Our target is the bacterial copper resistance protein CopC: MNTSNLLLKICSVTLLSGLLSIGNVSATDKPAIQFAPGKTSATVTGEIMGMDRDIYPIVAKAGQTMRVVAKNRYKLVLFHIQLPGAEGKYLPKAGEEDDANAWEGKLPVDGKYLIIVGAMRGKDSKYSLQVDIK

Our starting binder is an antibody Fv, with each chain numbered sequentially: VH: EVQLVQSGAEVKKPGSSVKVSCKASGGSISNAIVSWVRQAPGQGLEWMGGIISKLGITNYAQKFQGRVTITADESTSTAYMELSSLRSEDTAVYYCAREGGGMSEESVVSWGQGTLVTVSS VL: NFMLTQPHSVSESPGKTVTISCTRSSGNIGSDYVYWYQQRPGSAPTTVIYRDTNRASGVPDRFSGSIDSSSNSASLTISGLKTEDEADYYCQSFGDSTDTDVFGGGTKLTVL

Every structure and binding outcome here comes from a prediction model, and none is measured.

When S to K at heavy-chain position 104 is applied, predicted binding should weaken sharply. The serine, in CDR-H3, hydrogen bonds through its backbone to target D124. Lysine might seem a natural partner for an aspartate, but this candidate cannot be placed reliably on CopC. Perhaps a long, positive side chain suits this lysine-rich stretch of the target poorly. The starting design remains the current lead.

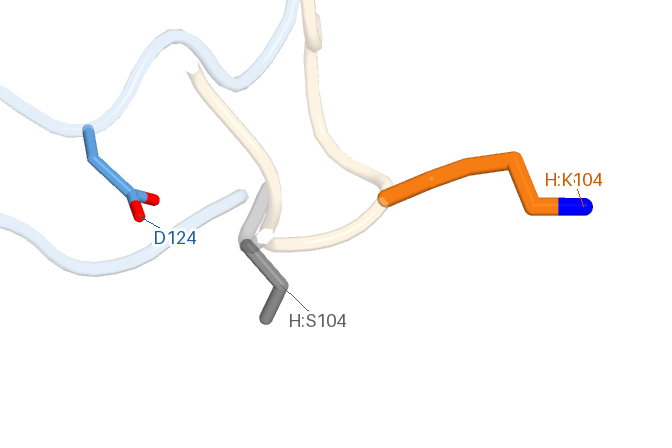
S to K at heavy-chain position 104 is laid onto the earlier pose, with the old side chain gray, the new one orange and target D124 blue. Dashes in these pictures mark polar contacts in a single prediction; the description keeps to bonds found in a majority of the models.

Here's the takeaway for I to W at heavy-chain position 57: predicted binding deteriorates badly. The isoleucine, in CDR-H2, rests against target Y74, as do heavy-chain I33, I52 and N59. With tryptophan, no dependable binding arrangement emerges, which suggests that its double ring is too bulky for this cluster. We keep isoleucine.

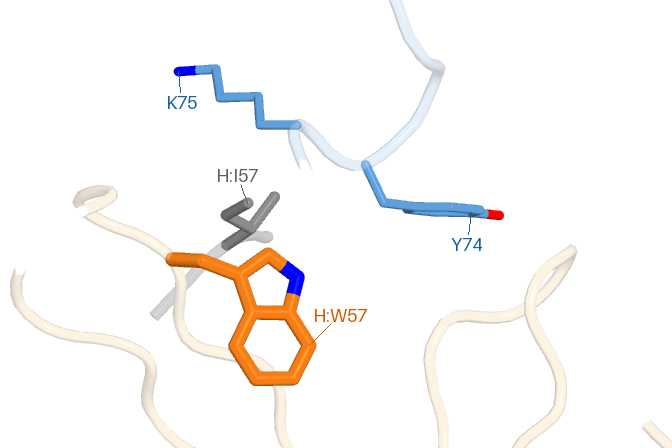
I to W at heavy-chain position 57 appears with target Y74 and K75.

D to S at light-chain position 99 is predicted to be roughly binding-neutral. This CDR-L3 aspartate only grazes target K75, and serine makes no lasting contact. The negative charge apparently contributes little here, and the current lead stays as it is.

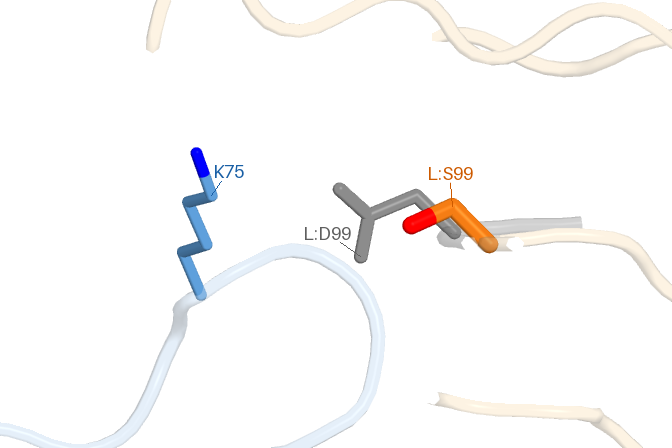
D to S at light-chain position 99 appears with target K75.

With Y to F at light-chain position 33, the candidate's modelled engagement with the target likely fades. This CDR-L1 tyrosine lies against target E47, S125 and K126 and hydrogen bonds to that glutamate. Phenylalanine keeps the ring but lacks the hydroxyl, and the binder's placement becomes uncertain. We can infer that the hydrogen bond matters, and tyrosine stays.

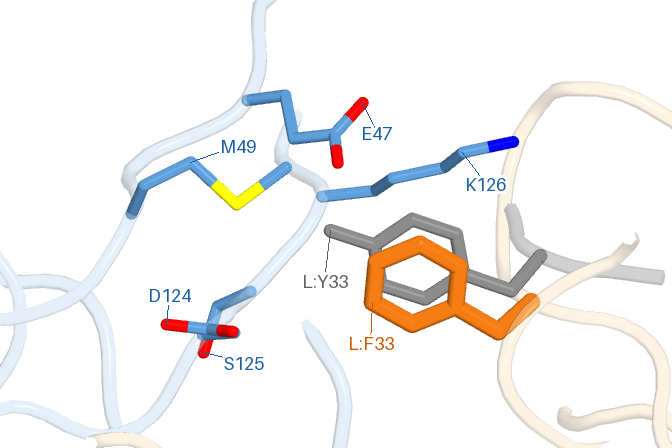
Y to F at light-chain position 33 is shown with target E47, M49, D124, S125 and K126.

In the candidate combining G to Y at heavy-chain position 102 with Y to M at light-chain position 33, predicted recognition of the target is far poorer. The CDR-H3 glycine skims the target loop from R121 to D124, where a large ring may not fit. Methionine, meanwhile, gives up both the ring and the hydroxyl that meet target E47. No trustworthy complex results, and we cannot divide the blame between the substitutions. Neither is kept.

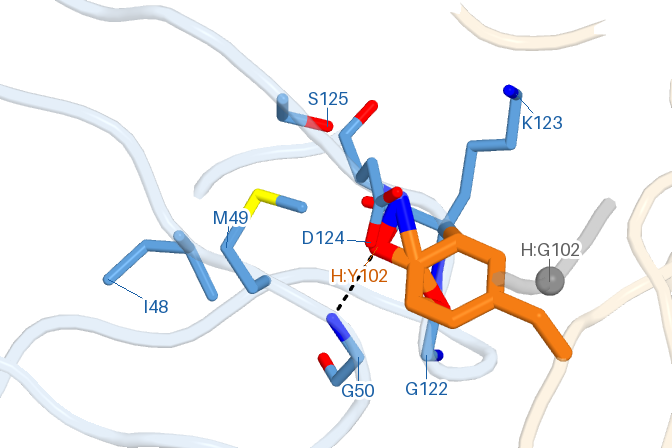
G to Y at heavy-chain position 102 is shown with target I48 to G50 and G122 to S125.

When we apply F to V at light-chain position 94, the computed hold on the target should weaken. The CDR-L3 phenylalanine leans on target R73. Valine still touches that arginine, and light-chain D32 even gains a backbone hydrogen bond to target K126, so the contacts alone do not explain the loss. Possibly a flat aromatic face suits arginine better than a small branched side chain does. We keep phenylalanine.

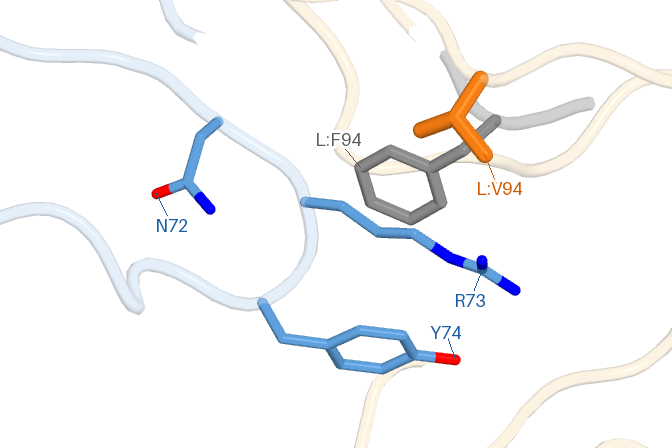
F to V at light-chain position 94 appears with target N72, R73 and Y74.

Here's the takeaway for E to Y at heavy-chain position 99: expected binding drops steeply. This CDR-H3 glutamate forms salt bridges with target R73 and K123. Tyrosine is bulkier and uncharged, and the candidate finds no convincing position on CopC. Losing the counter-charge to those basic residues is a plausible cause, and the current lead stands.

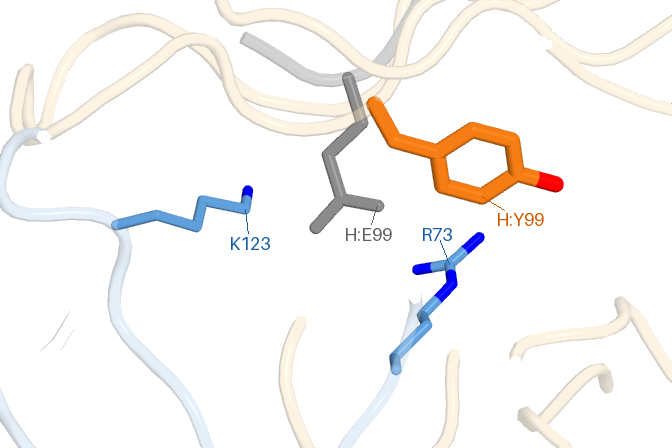
E to Y at heavy-chain position 99 is laid onto the earlier pose beside target R73 and K123.

S to T at light-chain position 31 is a predicted gain for binding. Both residues, in CDR-L1, merely brush target K126, so the contacts offer no explanation. Threonine's extra methyl group might steady the loop, though that is a guess. This candidate becomes the current lead.

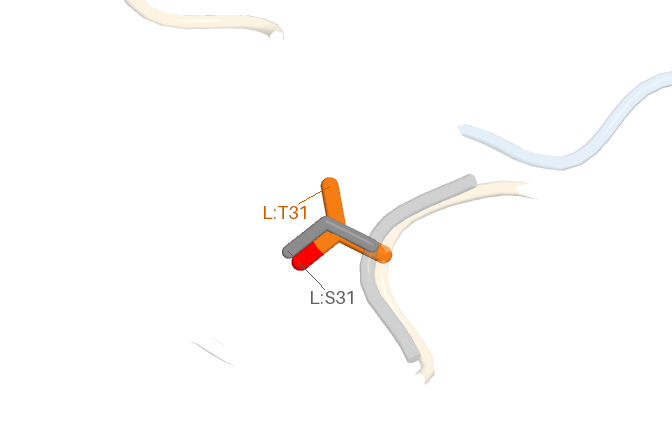
S to T at light-chain position 31 is shown, with no target residue near enough to draw.

With G to S at heavy-chain position 102 and D to E at light-chain position 101, modelled engagement likely intensifies. Where glycine only skims the target, serine hydrogen bonds to target D124. In CDR-L3, the longer glutamate trades aspartate's salt bridge with target R73 for a hydrogen bond and close contact with target Y74.

The neighbours adjust too. Light-chain D32 settles against target R73 and hydrogen bonds to its backbone, light-chain Y33 bonds to the backbone of target S125, and heavy-chain S107 loses its hydrogen bond to target K123. We cannot credit either substitution alone, and both join the current lead.

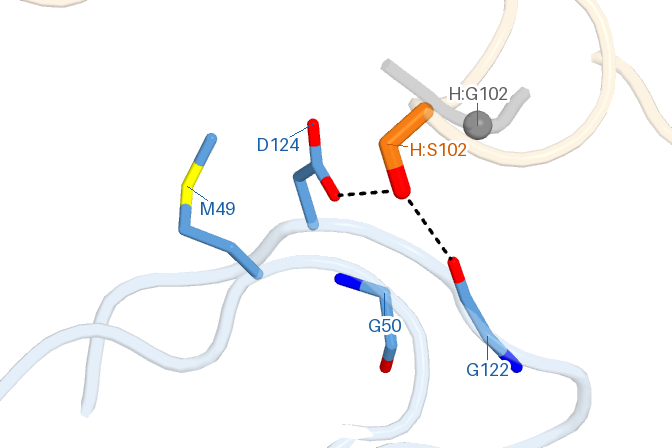
G to S at heavy-chain position 102 is shown with target M49, G50, G122 and D124, the old binder laid onto the new pose.

In the candidate with E to R at heavy-chain position 99, predicted recognition is much poorer. In the current lead, this glutamate pairs with target R73. Arginine reverses the charge, presumably turning attraction into repulsion, and the complex is no longer well defined. Together with the tyrosine result, this points to a need for negative charge here. Glutamate stays.

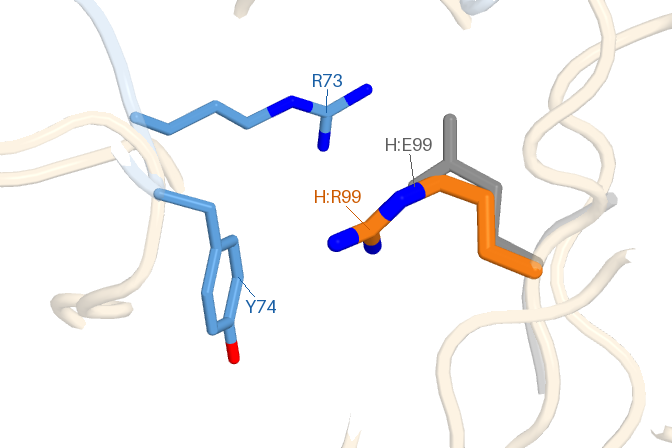
E to R at heavy-chain position 99 is laid onto the earlier pose beside target R73 and Y74.

When G to L at heavy-chain position 101 is applied, predicted binding should strengthen. This CDR-H3 glycine hardly reaches target K123 and D124, whereas leucine nestles against the lysine, probably along its hydrocarbon stem. Heavy-chain E99 also regains close contact with target K123, and heavy-chain S107 recovers its hydrogen bond to it, although light-chain Y33 loses its bond to the backbone of target S125. A better-enclosed lysine may account for the gain, and we carry leucine forward in the current lead.

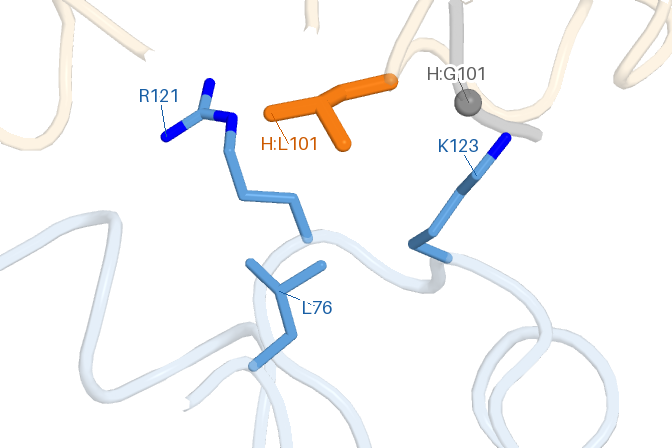
G to L at heavy-chain position 101 is shown with target L76, R121 and K123, the old binder laid onto the new pose.

Here's the takeaway for D to L at light-chain position 96: computed binding deteriorates greatly. Either residue, in CDR-L3, sits against target K71 and N72, but contacts shift elsewhere. Light-chain T100 comes away from target R73 and Y74, and heavy-chain E99 loses its snug fit with target K123. A new backbone hydrogen bond from light-chain G30 to target K126 and a salt bridge from light-chain E101 to target R73 do not compensate. Aspartate may suit these polar neighbours better and help position its loop, and we keep it.

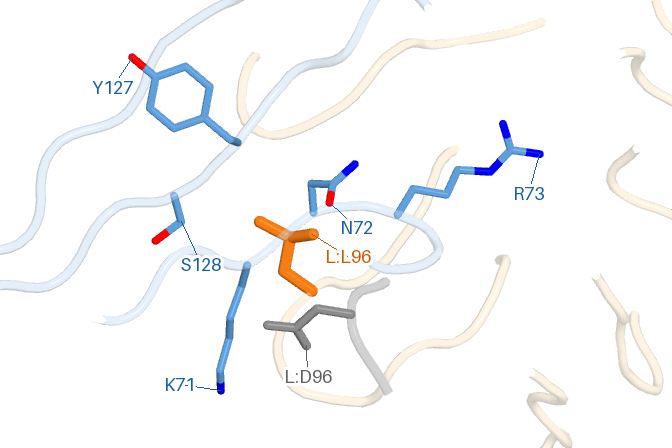
D to L at light-chain position 96 appears with target K71, N72, R73, Y127 and S128.

S to G at heavy-chain position 102, together with E to D at light-chain position 101, is a predicted loss for binding. This undoes the earlier pair, now with heavy-chain L101 present. The serine has no stable target contact in the current lead, and glycine only grazes target R121 to K123. Aspartate restores the salt bridge to target R73 but gives up glutamate's contacts with target Y74. Heavy-chain I52 picks up target L76, while light-chain D96 leaves target N72 and light-chain T100 leaves target R73 and Y74. The lost contacts hint at CDR-L3 as the cause, but the substitutions again come together. The current lead is unchanged.

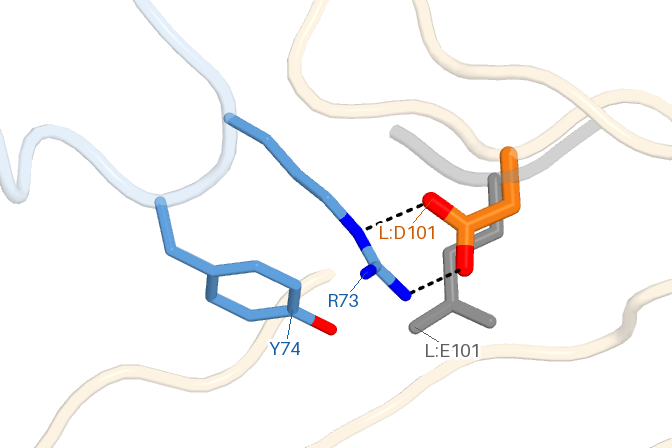
E to D at light-chain position 101 appears with target R73 and Y74.

With Y to R at light-chain position 33, modelled engagement likely fades severely. The tyrosine hydrogen bonds to target E47 and now lies across target D124, S125 and K126. Arginine could in principle pair with either acid, yet no reliable complex emerges. Since phenylalanine also falls short, as does the candidate containing methionine, this site seems to prefer ring and hydroxyl together. We keep tyrosine.

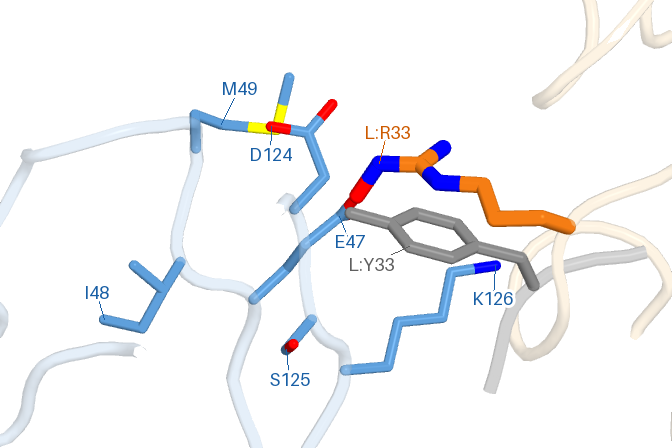
Y to R at light-chain position 33 is shown with target E47 to M49 and D124 to K126.

The best design overall therefore carries G to L at position 101 and G to S at position 102 of the heavy chain, with S to T at position 31 and D to E at position 101 of the light chain. It is predicted to bind far better than the starting design, and its interface is modelled with confidence.

Here is its sequence: VH: EVQLVQSGAEVKKPGSSVKVSCKASGGSISNAIVSWVRQAPGQGLEWMGGIISKLGITNYAQKFQGRVTITADESTSTAYMELSSLRSEDTAVYYCAREGLSMSEESVVSWGQGTLVTVSS VL: NFMLTQPHSVSESPGKTVTISCTRSSGNIGTDYVYWYQQRPGSAPTTVIYRDTNRASGVPDRFSGSIDSSSNSASLTISGLKTEDEADYYCQSFGDSTDTEVFGGGTKLTVL

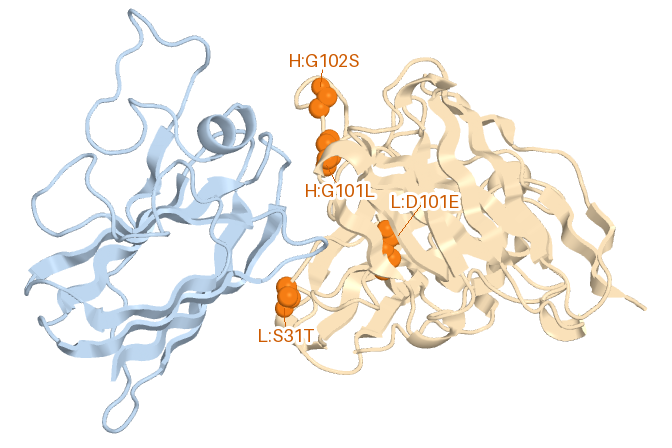
The whole final complex shows the target in pale blue and the binder in pale orange, with the side chains that differ from the start as orange spheres.

So what does CopC want from a binder? The predictions favor matched charges: heavy-chain E99 with target R73 and K123, light-chain D52 with target K126, and light-chain R51 with target D124. Of these, only the heavy-chain glutamate is tested by substitution. They also favor tyrosine at light-chain position 33 to meet target E47, an aromatic ring at light-chain position 94 against target R73, and aspartate at light-chain position 96 beside target K71 and N72.

Around these anchors, the predictions favor medium-sized hydrophobic side chains, with leucine at heavy-chain position 101 against target K123 and isoleucine at heavy-chain position 57 in the cluster around target Y74. Light-chain E101, which also meets that tyrosine, is favored as a pair with a small serine at heavy-chain position 102. Threonine at light-chain position 31 helps for reasons that remain unclear.

As for what to avoid, the predictions argue against adding positive charge at heavy-chain positions 99 and 104 or light-chain position 33, against large rings at heavy-chain positions 57 and 99, and against trading the acid at light-chain position 96 for a hydrophobic side chain.